The target was a beta/gamma crystallin from Streptomyces. Its binding site combined short stretches of strand with neighbouring loops, presenting charged and polar side chains alongside an aromatic ring.

Target sequence: MRKNLKTLAMAASGLALALGGSTVAVAAPQGDVSTQVSCYDGASSFSKASGRHTTSVFKTSTRCNDINLKMGSSGRYVKVCFKLSSGSFDCQSDYKWAPSGSWKVIATNVRDFQEFVFFFQTTGSASGSYAA

The binder was a nanobody, which started from this sequence: QVQLQESGGGLVQAGGSLRLSCAASGSTFKTQTMGWYRQAPGKEREFVAAINGDGLAGYRDSVKGRFTISRDNAKNTVYLQMNSLKPEDTAVYYCAAKVDLEYGVSFNWGQGTQVTVSS

Backbone model:
């Protein structure tokens, strides 16, 4: 596997115009792993009214492997509940502290396109950003 | 490392259909989220559809109801059925295999296949 030679091709035979050169295109060919970390850049806002524990239902994306939360209001204890195909919810057993102003991973290694809610320990209003 | 080969692109009239195929080589296909992205000239590459190892799928809003992603794990192949095509669907379509990273994701990309929808 010749990495640095990937572009420098070979001597052209006379006219090959090694034109081969023209083909080494700037395109990055290496099974192209170039998709950059974009999880937090794709964050969405949320707002939860006072009087209930849960947000509306959200869905995970291909941009993230985890469910992440950044509180905009005060920090809160929170867990994730996954919506099952039956319509019932499967919740994490323990709350995690989600601080204000910084990202916290609430659930790890979540499937893409999985529906979930945030379940807050208390019912006060809440707002912030999530990336999932 | 997964290598991806797209096929099935071409020229089609608006309202027509195409089926894209992406053959994957490598051992991780069955558990891997596979997807389709597209890029029109002068624009950023954009998400079209993806399907996880369990068969759950997600779609860009503008293609929901018209495009269907599916996978055949026995053939290590992912498909994109594109119906009711519009000129705005014209782009190079790339197959992608998701690679999970500690703080994000990366994709392995195929070479792309051109889809052109004429009015």
């Amino acid at each position: 596997m010749r990495k640095n030679l990937k572009t420098l091709a070979m001597a052209a035979s006379g006219l090959a115009l090694a034109l081969g050169g023209s083909t080494v295109a700037v395109a990055a060919p290496q099974g192209d792993v170039s998709t950059q970390v974009s999880c937090y850049d794709g964050a969405s806002s949320f707002s939860k009214a006072s009087g209930r524990h849960t947000t509306s239902v959200f869905k995970t994306s291909t941009r993230c492997n985890d469910i992440n939360l950044k509180m905009g209001s005060s920090g809160r204890y929170v867990k994730v509940c996954f919506k099952l195909s039956s319509g019932s919810f499967d919740c994490q057993s323990d709350y995690k502290w989600a601080p204000s102003g910084s990202w916290k991973v609430i659930a790890t290694n979540v499937r893409d396109f999985q529906e979930f809610v945030f379940f807050f320990q208390t019912t006060g209003s809440a707002s912030g950003s999530y990336a999932a | 490392q997964v290598q991806l080969q797209e096929s099935g692109g071409g020229l089609v009239q608006a309202g027509g259909s195409l089926r894209l195929s992406c053959a994957a080589s490598g051992s991780t296909f069955k558990t891997q989220t596979m997807g389709w992205y597209r890029q029109a000239p002068g624009k950023e590459r954009e998400f079209v559809a993806a399907i996880n190892g369990d068969g759950l799928a997600g779609y860009r809003d503008s293609v929901k109801g018209r495009f269907t992603i599916s996978r055949d794990n026995a053939k290590n192949t992912v498909y994109l059925q594109m119906n009711s095509l519009k000129p705005e669907d014209t782009a190079v379509y790339y197959c992608a295999a998701k690679v999970d990273l500690e703080y994000g994701v990366s994709f392995n990309w195929g070479q792309g296949t051109q889809v052109t929808v004429s009015s």

All structures and binding effects described here were computed rather than measured, and may be mistaken.

In the starting model, target Asp112 formed a salt bridge with binder Lys98 and hydrogen bonds with binder Thr33 and Asn52. From the binder's CDR2 loop, Asp54 paired with target Arg111, while Ala50 and Leu56 lay against target Phe113. CDR3 covered the target loop from Thr62 to Asn65, and the binder's framework residue Trp109 met target Asp32 and Thr35. Each step applied one mutation to the best design so far.

The first step, F107Y in CDR3, reduced predicted binding. Binder Phe107 had only grazed target Thr62 and the stretch from Asp32 to Thr35. Tyrosine added just a hydroxyl, but the variant could not be placed reliably, so no particular contact explained the loss.

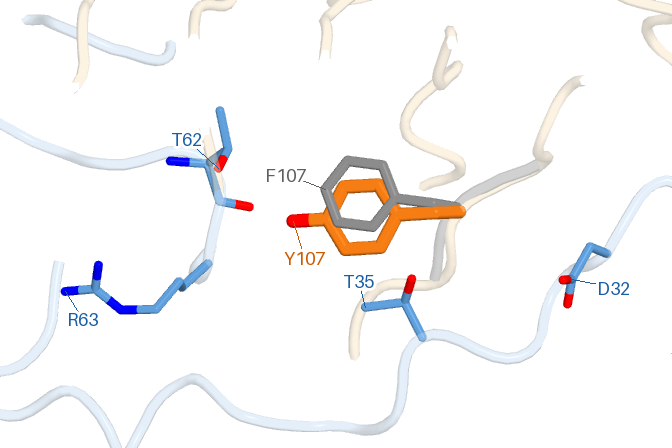
F107Y is overlaid on the earlier pose near target Asp32, Thr35, Thr62 and Arg63, with the old side chain gray, the new one orange and target residues blue. Only one of the repeated predictions is pictured each time, with dashes for its possible hydrogen bonds; some don't hold up in repeat predictions, and the text doesn't count them.

F107L, at the same position, was also predicted to impair binding. Leucine kept the hydrophobic character but gave up the flat ring. Again the binding arrangement was uncertain, and the starting sequence remained the best design so far.

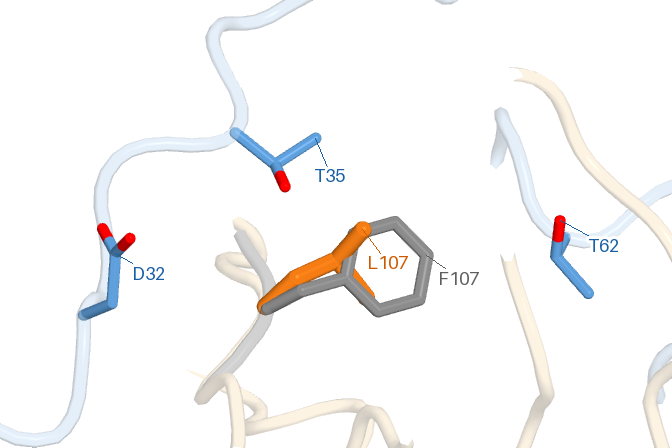
F107L is overlaid on the earlier pose beside target Asp32, Thr35 and Thr62.

With Y103D in CDR3, predicted binding was improved. Binder Tyr103 had made no consistent contact, and the smaller, acidic aspartate only brushed target Gln36. The binder shifted, bringing its Leu56 against target Arg111 and taking its Trp109 off target Asp32. The aspartate's own contact hardly explained the gain, which may have come from a change in how the loop sat. Y103D was carried forward.

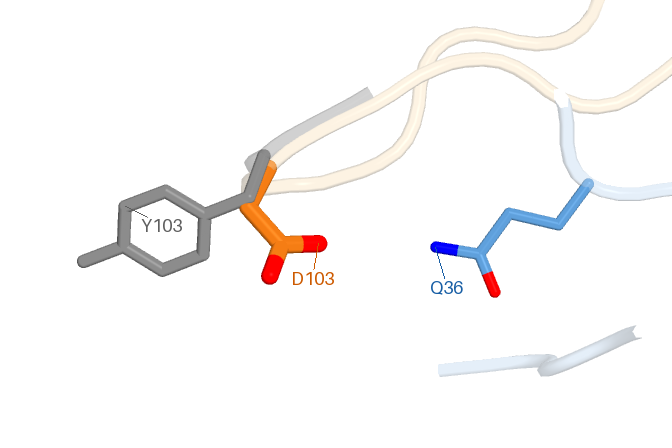
Y103D is shown near target Gln36, with the old binder laid onto the new pose.

F107Q made predicted binding much weaker. In the design carrying Asp103, binder Phe107 formed a backbone-to-backbone hydrogen bond with target Thr35 and rested on target Val37. The glutamine variant had no dependable pose, though a flexible polar amide would plausibly be a poor substitute for a ring lying against valine.

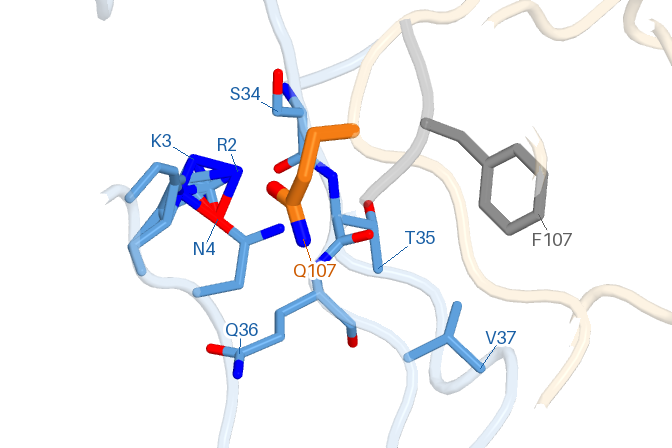
F107Q is overlaid on the earlier pose, with target residues including Ser34, Thr35, Gln36 and Val37.

The next step made A57T in CDR2, and the modelled interface improved. Binder Ala57 had been in marginal contact with target Lys59 and Phe113. After a shift in pose, the backbone of Thr57 hydrogen-bonded to target Lys59, and binder Phe107 settled against target Thr62. Because the new bond used the backbone, threonine probably helped by positioning the chain. The mutation was kept alongside Y103D.

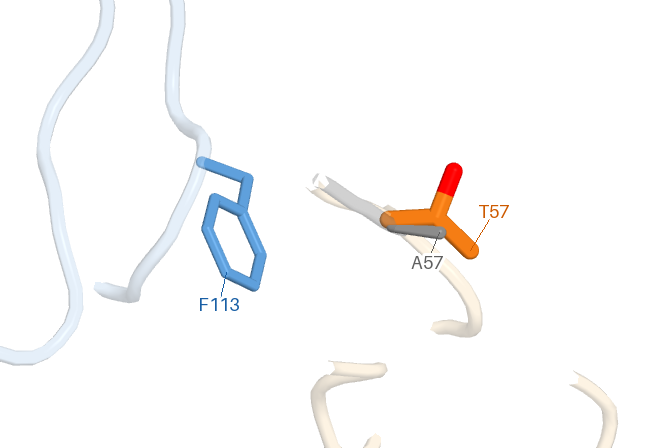
A57T is shown near target Phe113, with the old binder laid onto the new pose.

V105Q in CDR3 was predicted to impair binding severely. Binder Val105 had lain against target Arg63 and Cys64 while sharing a backbone hydrogen bond with target Val37. Glutamine still touched Arg63, but bonded instead to the backbone of target Thr62 and Arg63. As the pose moved, binder Tyr37 lost its hydrogen bond to target Thr62, and binder Lys98 lost those to target Cys64 and Asn65. The new bonds apparently came at the expense of a better network.

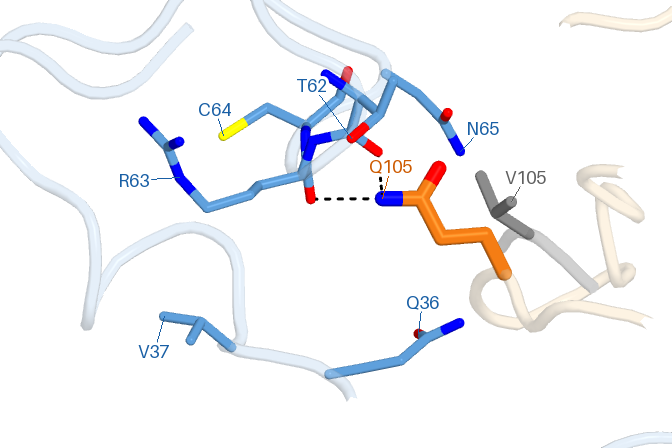
V105Q is shown with target Gln36, Val37 and the loop from Thr62 to Asn65.

F107Y, now made in the design carrying Asp103 and Thr57, again reduced predicted binding. Binder Tyr107 retained the backbone bond to target Thr35 and the contact with target Val37, but in a shifted pose it exchanged packing against target Thr62 for hydrogen bonds to that residue. Those bonds may not have repaid the cost of taking the hydroxyl out of water.

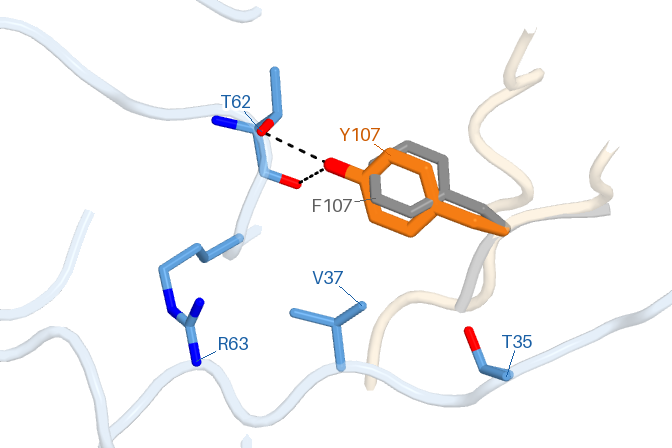
F107Y is shown with target Thr35, Val37, Thr62 and Arg63.

The modelled interface deteriorated sharply with K98R in CDR3. Binder Lys98 had fitted against target Thr62 and Asp112, forming a salt bridge with the latter and hydrogen bonds with target Asn65 and the Cys64 backbone. Arginine preserved the charge, yet the variant found no well-defined position. Its broader guanidinium group may not have fitted a space that suited lysine's compact tip.

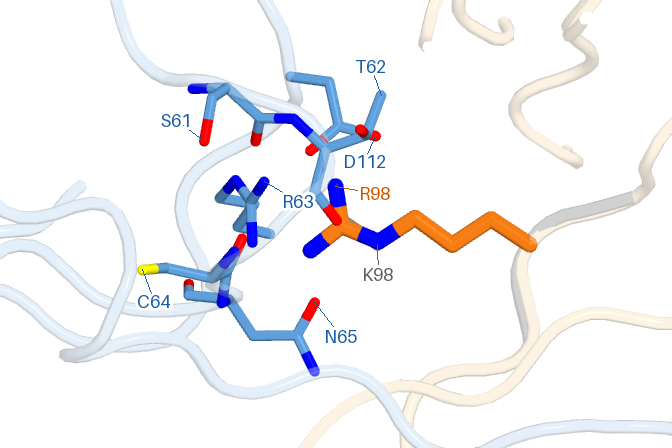
K98R is overlaid on the earlier pose beside target Ser61 to Asn65 and Asp112.

After D100R in CDR3, predicted binding was much stronger. Binder Asp100 had simply leaned on target Asn65. Arginine kept that contact, hydrogen-bonded to target Asn65, Asn109 and the Val110 backbone, and formed a salt bridge with target Asp112. The pose adjusted, and binder Lys98 gained a bond to the backbone of target Thr62. A long, positive hydrogen-bond donor seemed well matched to this oxygen-rich patch, and D100R joined the best design so far.

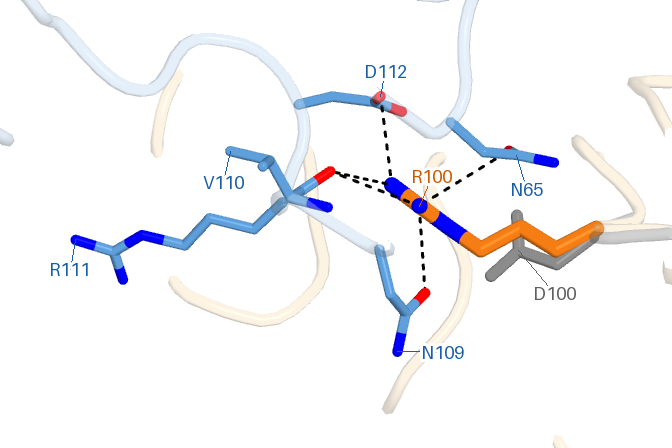
D100R is shown with target Asn65 and Asn109 to Asp112, with the old binder laid onto the new pose.

V105L left predicted binding essentially unchanged. Leucine lay against target Cys64 and Asn65, giving up valine's contacts with target Val37 and Arg63. In the shifted pose, binder Arg100 and Leu101 lost their hydrogen bonds to target Asn65. The new packing may have offset these losses, but it brought no net advantage, so Val105 stayed.

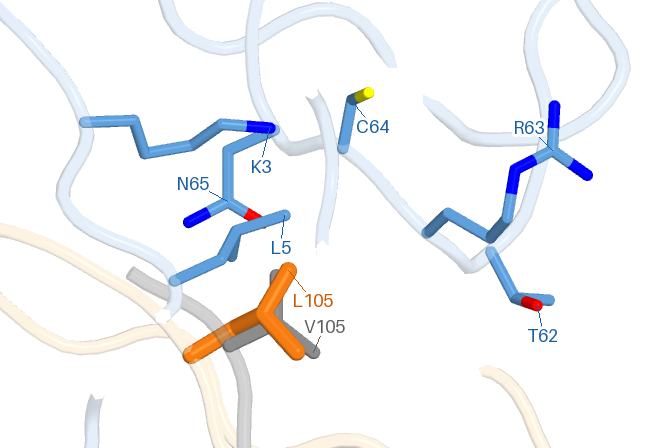
V105L is shown with target residues including Thr62 to Asn65, with the old binder laid onto the new pose.

In CDR2, L56R weakened predicted binding. Binder Leu56 had nestled against target Arg111 and Phe113. Arginine still touched both, but placed its positive charge near that of Arg111, and binder Asp54 lost its packing against that same target residue. Repulsion between like charges was the likely cause.

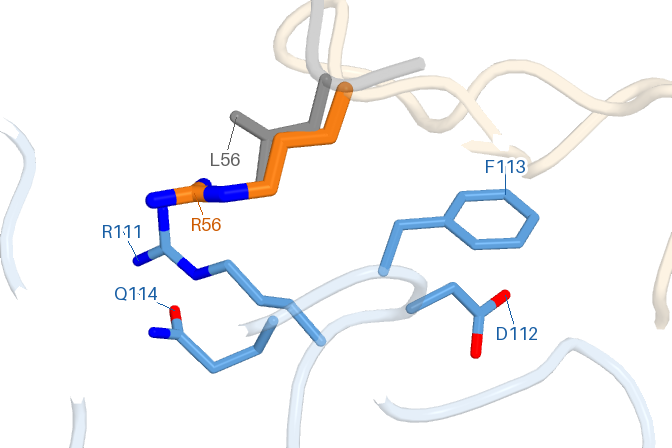
L56R is shown with target Arg111, Asp112, Phe113 and Gln114.

G58F, also in CDR2, greatly reduced predicted binding. Binder Gly58 had scarcely reached target Lys59 and Phe113, whereas phenylalanine pressed against both. The binder moved and its Thr33 met target Phe113, but its Tyr37 and Thr57 lost their hydrogen bonds to target Thr62 and Lys59, respectively. The salt bridge from binder Arg100 to target Asp112 also disappeared. The ring seemed to lever the binder out of position.

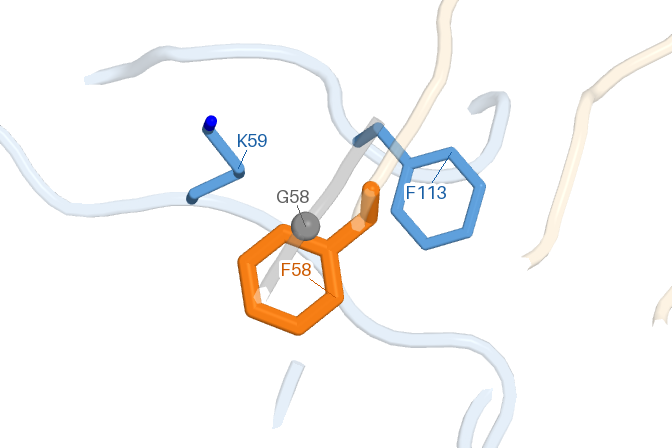
G58F is shown with target Lys59 and Phe113.

With G58D, the modelled interface also deteriorated. Aspartate contacted target Lys59 and Phe113 and formed a salt bridge with the lysine. Binder Thr33 again reached target Phe113, but binder Tyr37 lost its bond to target Thr62, and binder Leu101 its bond to target Asn65. Both replacements suggested that glycine was useful for taking up so little room.

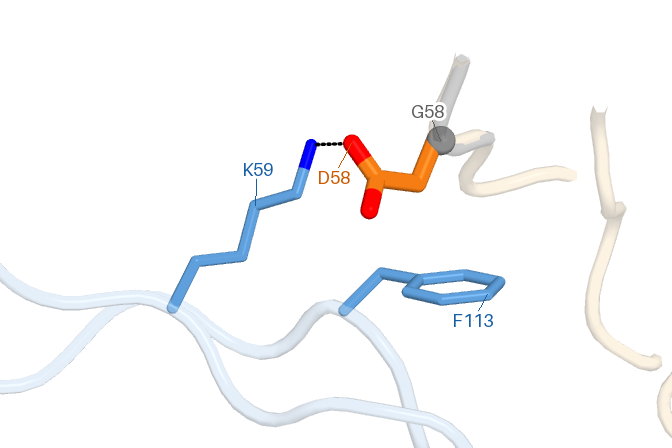
G58D is shown with target Lys59 and Phe113, with the old binder laid onto the new pose.

R100E was predicted to impair binding. Like the original aspartate, glutamate merely rested on target Asn65, without arginine's hydrogen bonds or salt bridge. Binder Leu101 also lost its backbone bond to that asparagine. An acid here was probably a poor neighbour for target Asp112.

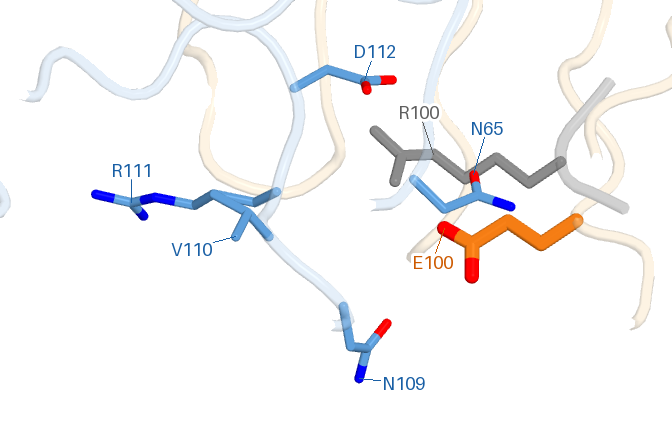
R100E is shown with target Asn65 and Asn109 to Asp112.

Predicted binding was about the same after L101H in CDR3. Both leucine and histidine hydrogen-bonded to target Asn65 through the binder's backbone, which probably explained why the exchange mattered little. Leu101 was retained.

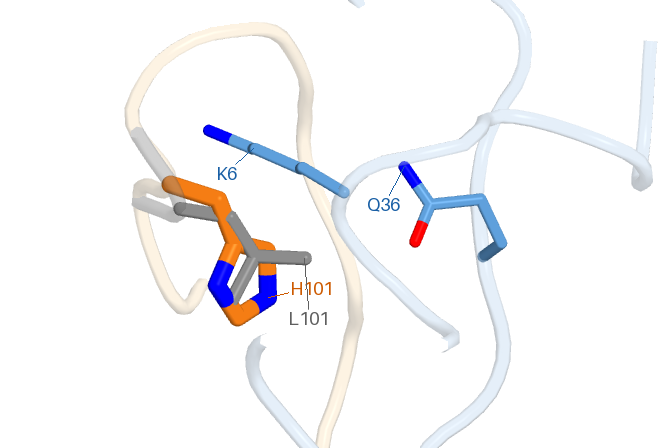
L101H is shown with target Lys6 and Gln36, with the old binder laid onto the new pose.

R100H gave weaker predicted binding. Histidine still touched and hydrogen-bonded to target Asn65, but lacked arginine's links to target Asn109, Val110 and Asp112. The backbone bond from binder Leu101 to target Asn65 was lost too. Shorter and mostly uncharged, histidine apparently could not span the patch.

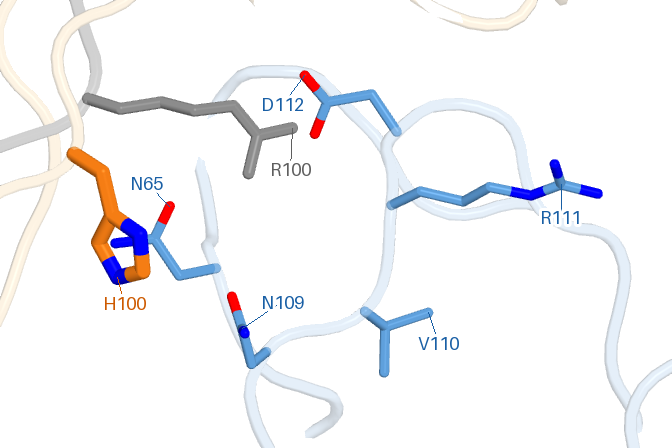
R100H is shown with target Asn65 and Asn109 to Asp112.

S106R in CDR3 made no appreciable difference to predicted binding. Binder Ser106 had hydrogen-bonded to the backbone of target Thr35, while arginine lay against and bonded to target Ser34. With the shift in pose, binder Asn108 also bonded to target Ser34, and binder Trp109 met target Val33. One set of contacts seemed to replace another of similar worth, and Ser106 stayed.

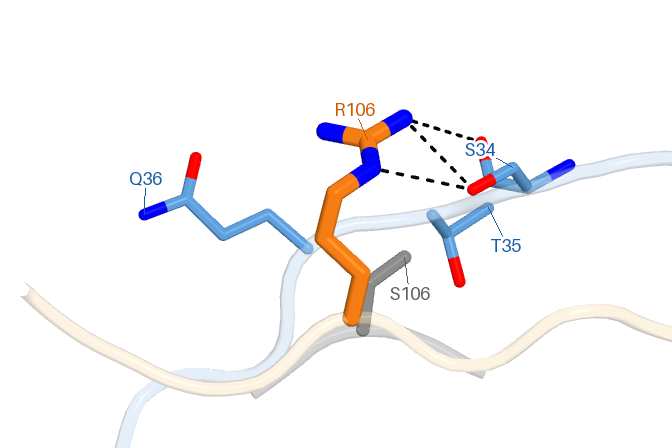
S106R is shown with target Ser34, Thr35 and Gln36.

K98H caused a large drop in predicted binding. Binder Lys98 had linked target Asp112 to the backbone of target Thr62 and Cys64, and the histidine variant could not be positioned with any certainty. Together with K98R, this suggested that the site depended on lysine's particular combination of reach, charge and shape.

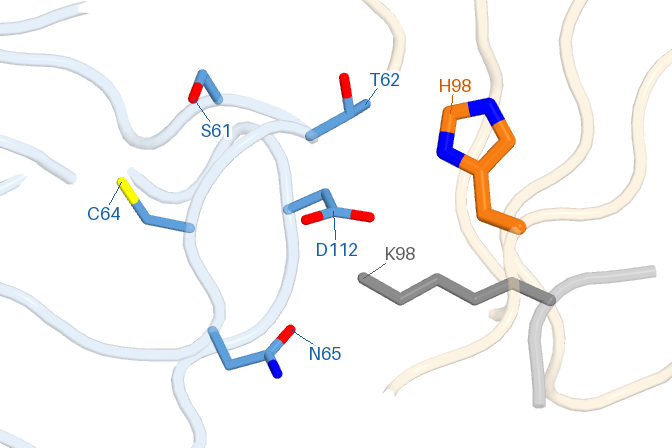
K98H is overlaid on the earlier pose beside target Ser61, Thr62, Cys64, Asn65 and Asp112.

The best design overall combined A57T, D100R and Y103D. Its predicted binding was much stronger than that of the start, and its interface was modelled with confidence.

Final sequence: QVQLQESGGGLVQAGGSLRLSCAASGSTFKTQTMGWYRQAPGKEREFVAAINGDGLTGYRDSVKGRFTISRDNAKNTVYLQMNSLKPEDTAVYYCAAKVRLEDGVSFNWGQGTQVTVSS

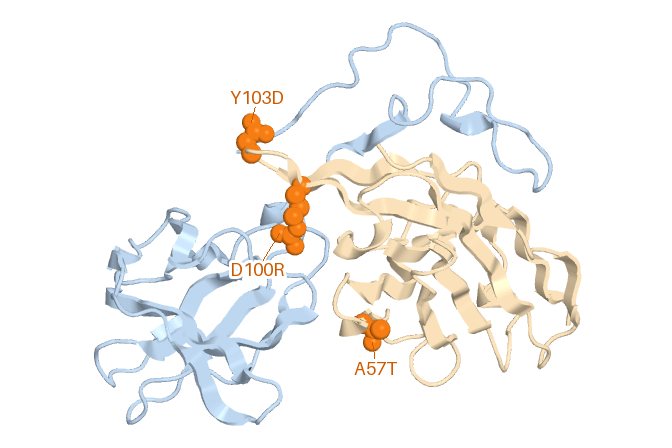
The whole final complex is shown with the target pale blue, the binder pale orange and the side chains changed by A57T, D100R and Y103D as orange spheres.

The predictions favored a binder that met target Asp112 and the nearby loop oxygens with positive side chains of specific shape: lysine at binder position 98 and arginine at 100, accompanied by hydrogen bonds from binder Thr33 and Asn52. Around target Arg111 and Phe113, the preferred design offered acidic Asp54 and nonpolar Phe47, Ala50 and Leu56, with threonine at 57 and glycine at 58. Along target Thr35, Val37 and the Thr62 loop, the models favored backbone pairing, phenylalanine at binder position 107 and an aliphatic residue such as valine or leucine at 105. Aspartate was preferred to tyrosine at binder position 103 despite little direct contact, while 101 and 106 each tolerated the one replacement tried.

The predictions argued against arginine or histidine at binder position 98, an acid or histidine at 100, a positive charge at 56, added bulk at 58, glutamine at 105, and tyrosine, leucine or glutamine at 107. A new hydrogen bond or salt bridge did not by itself improve predicted binding, particularly when established bonds elsewhere were lost to make it.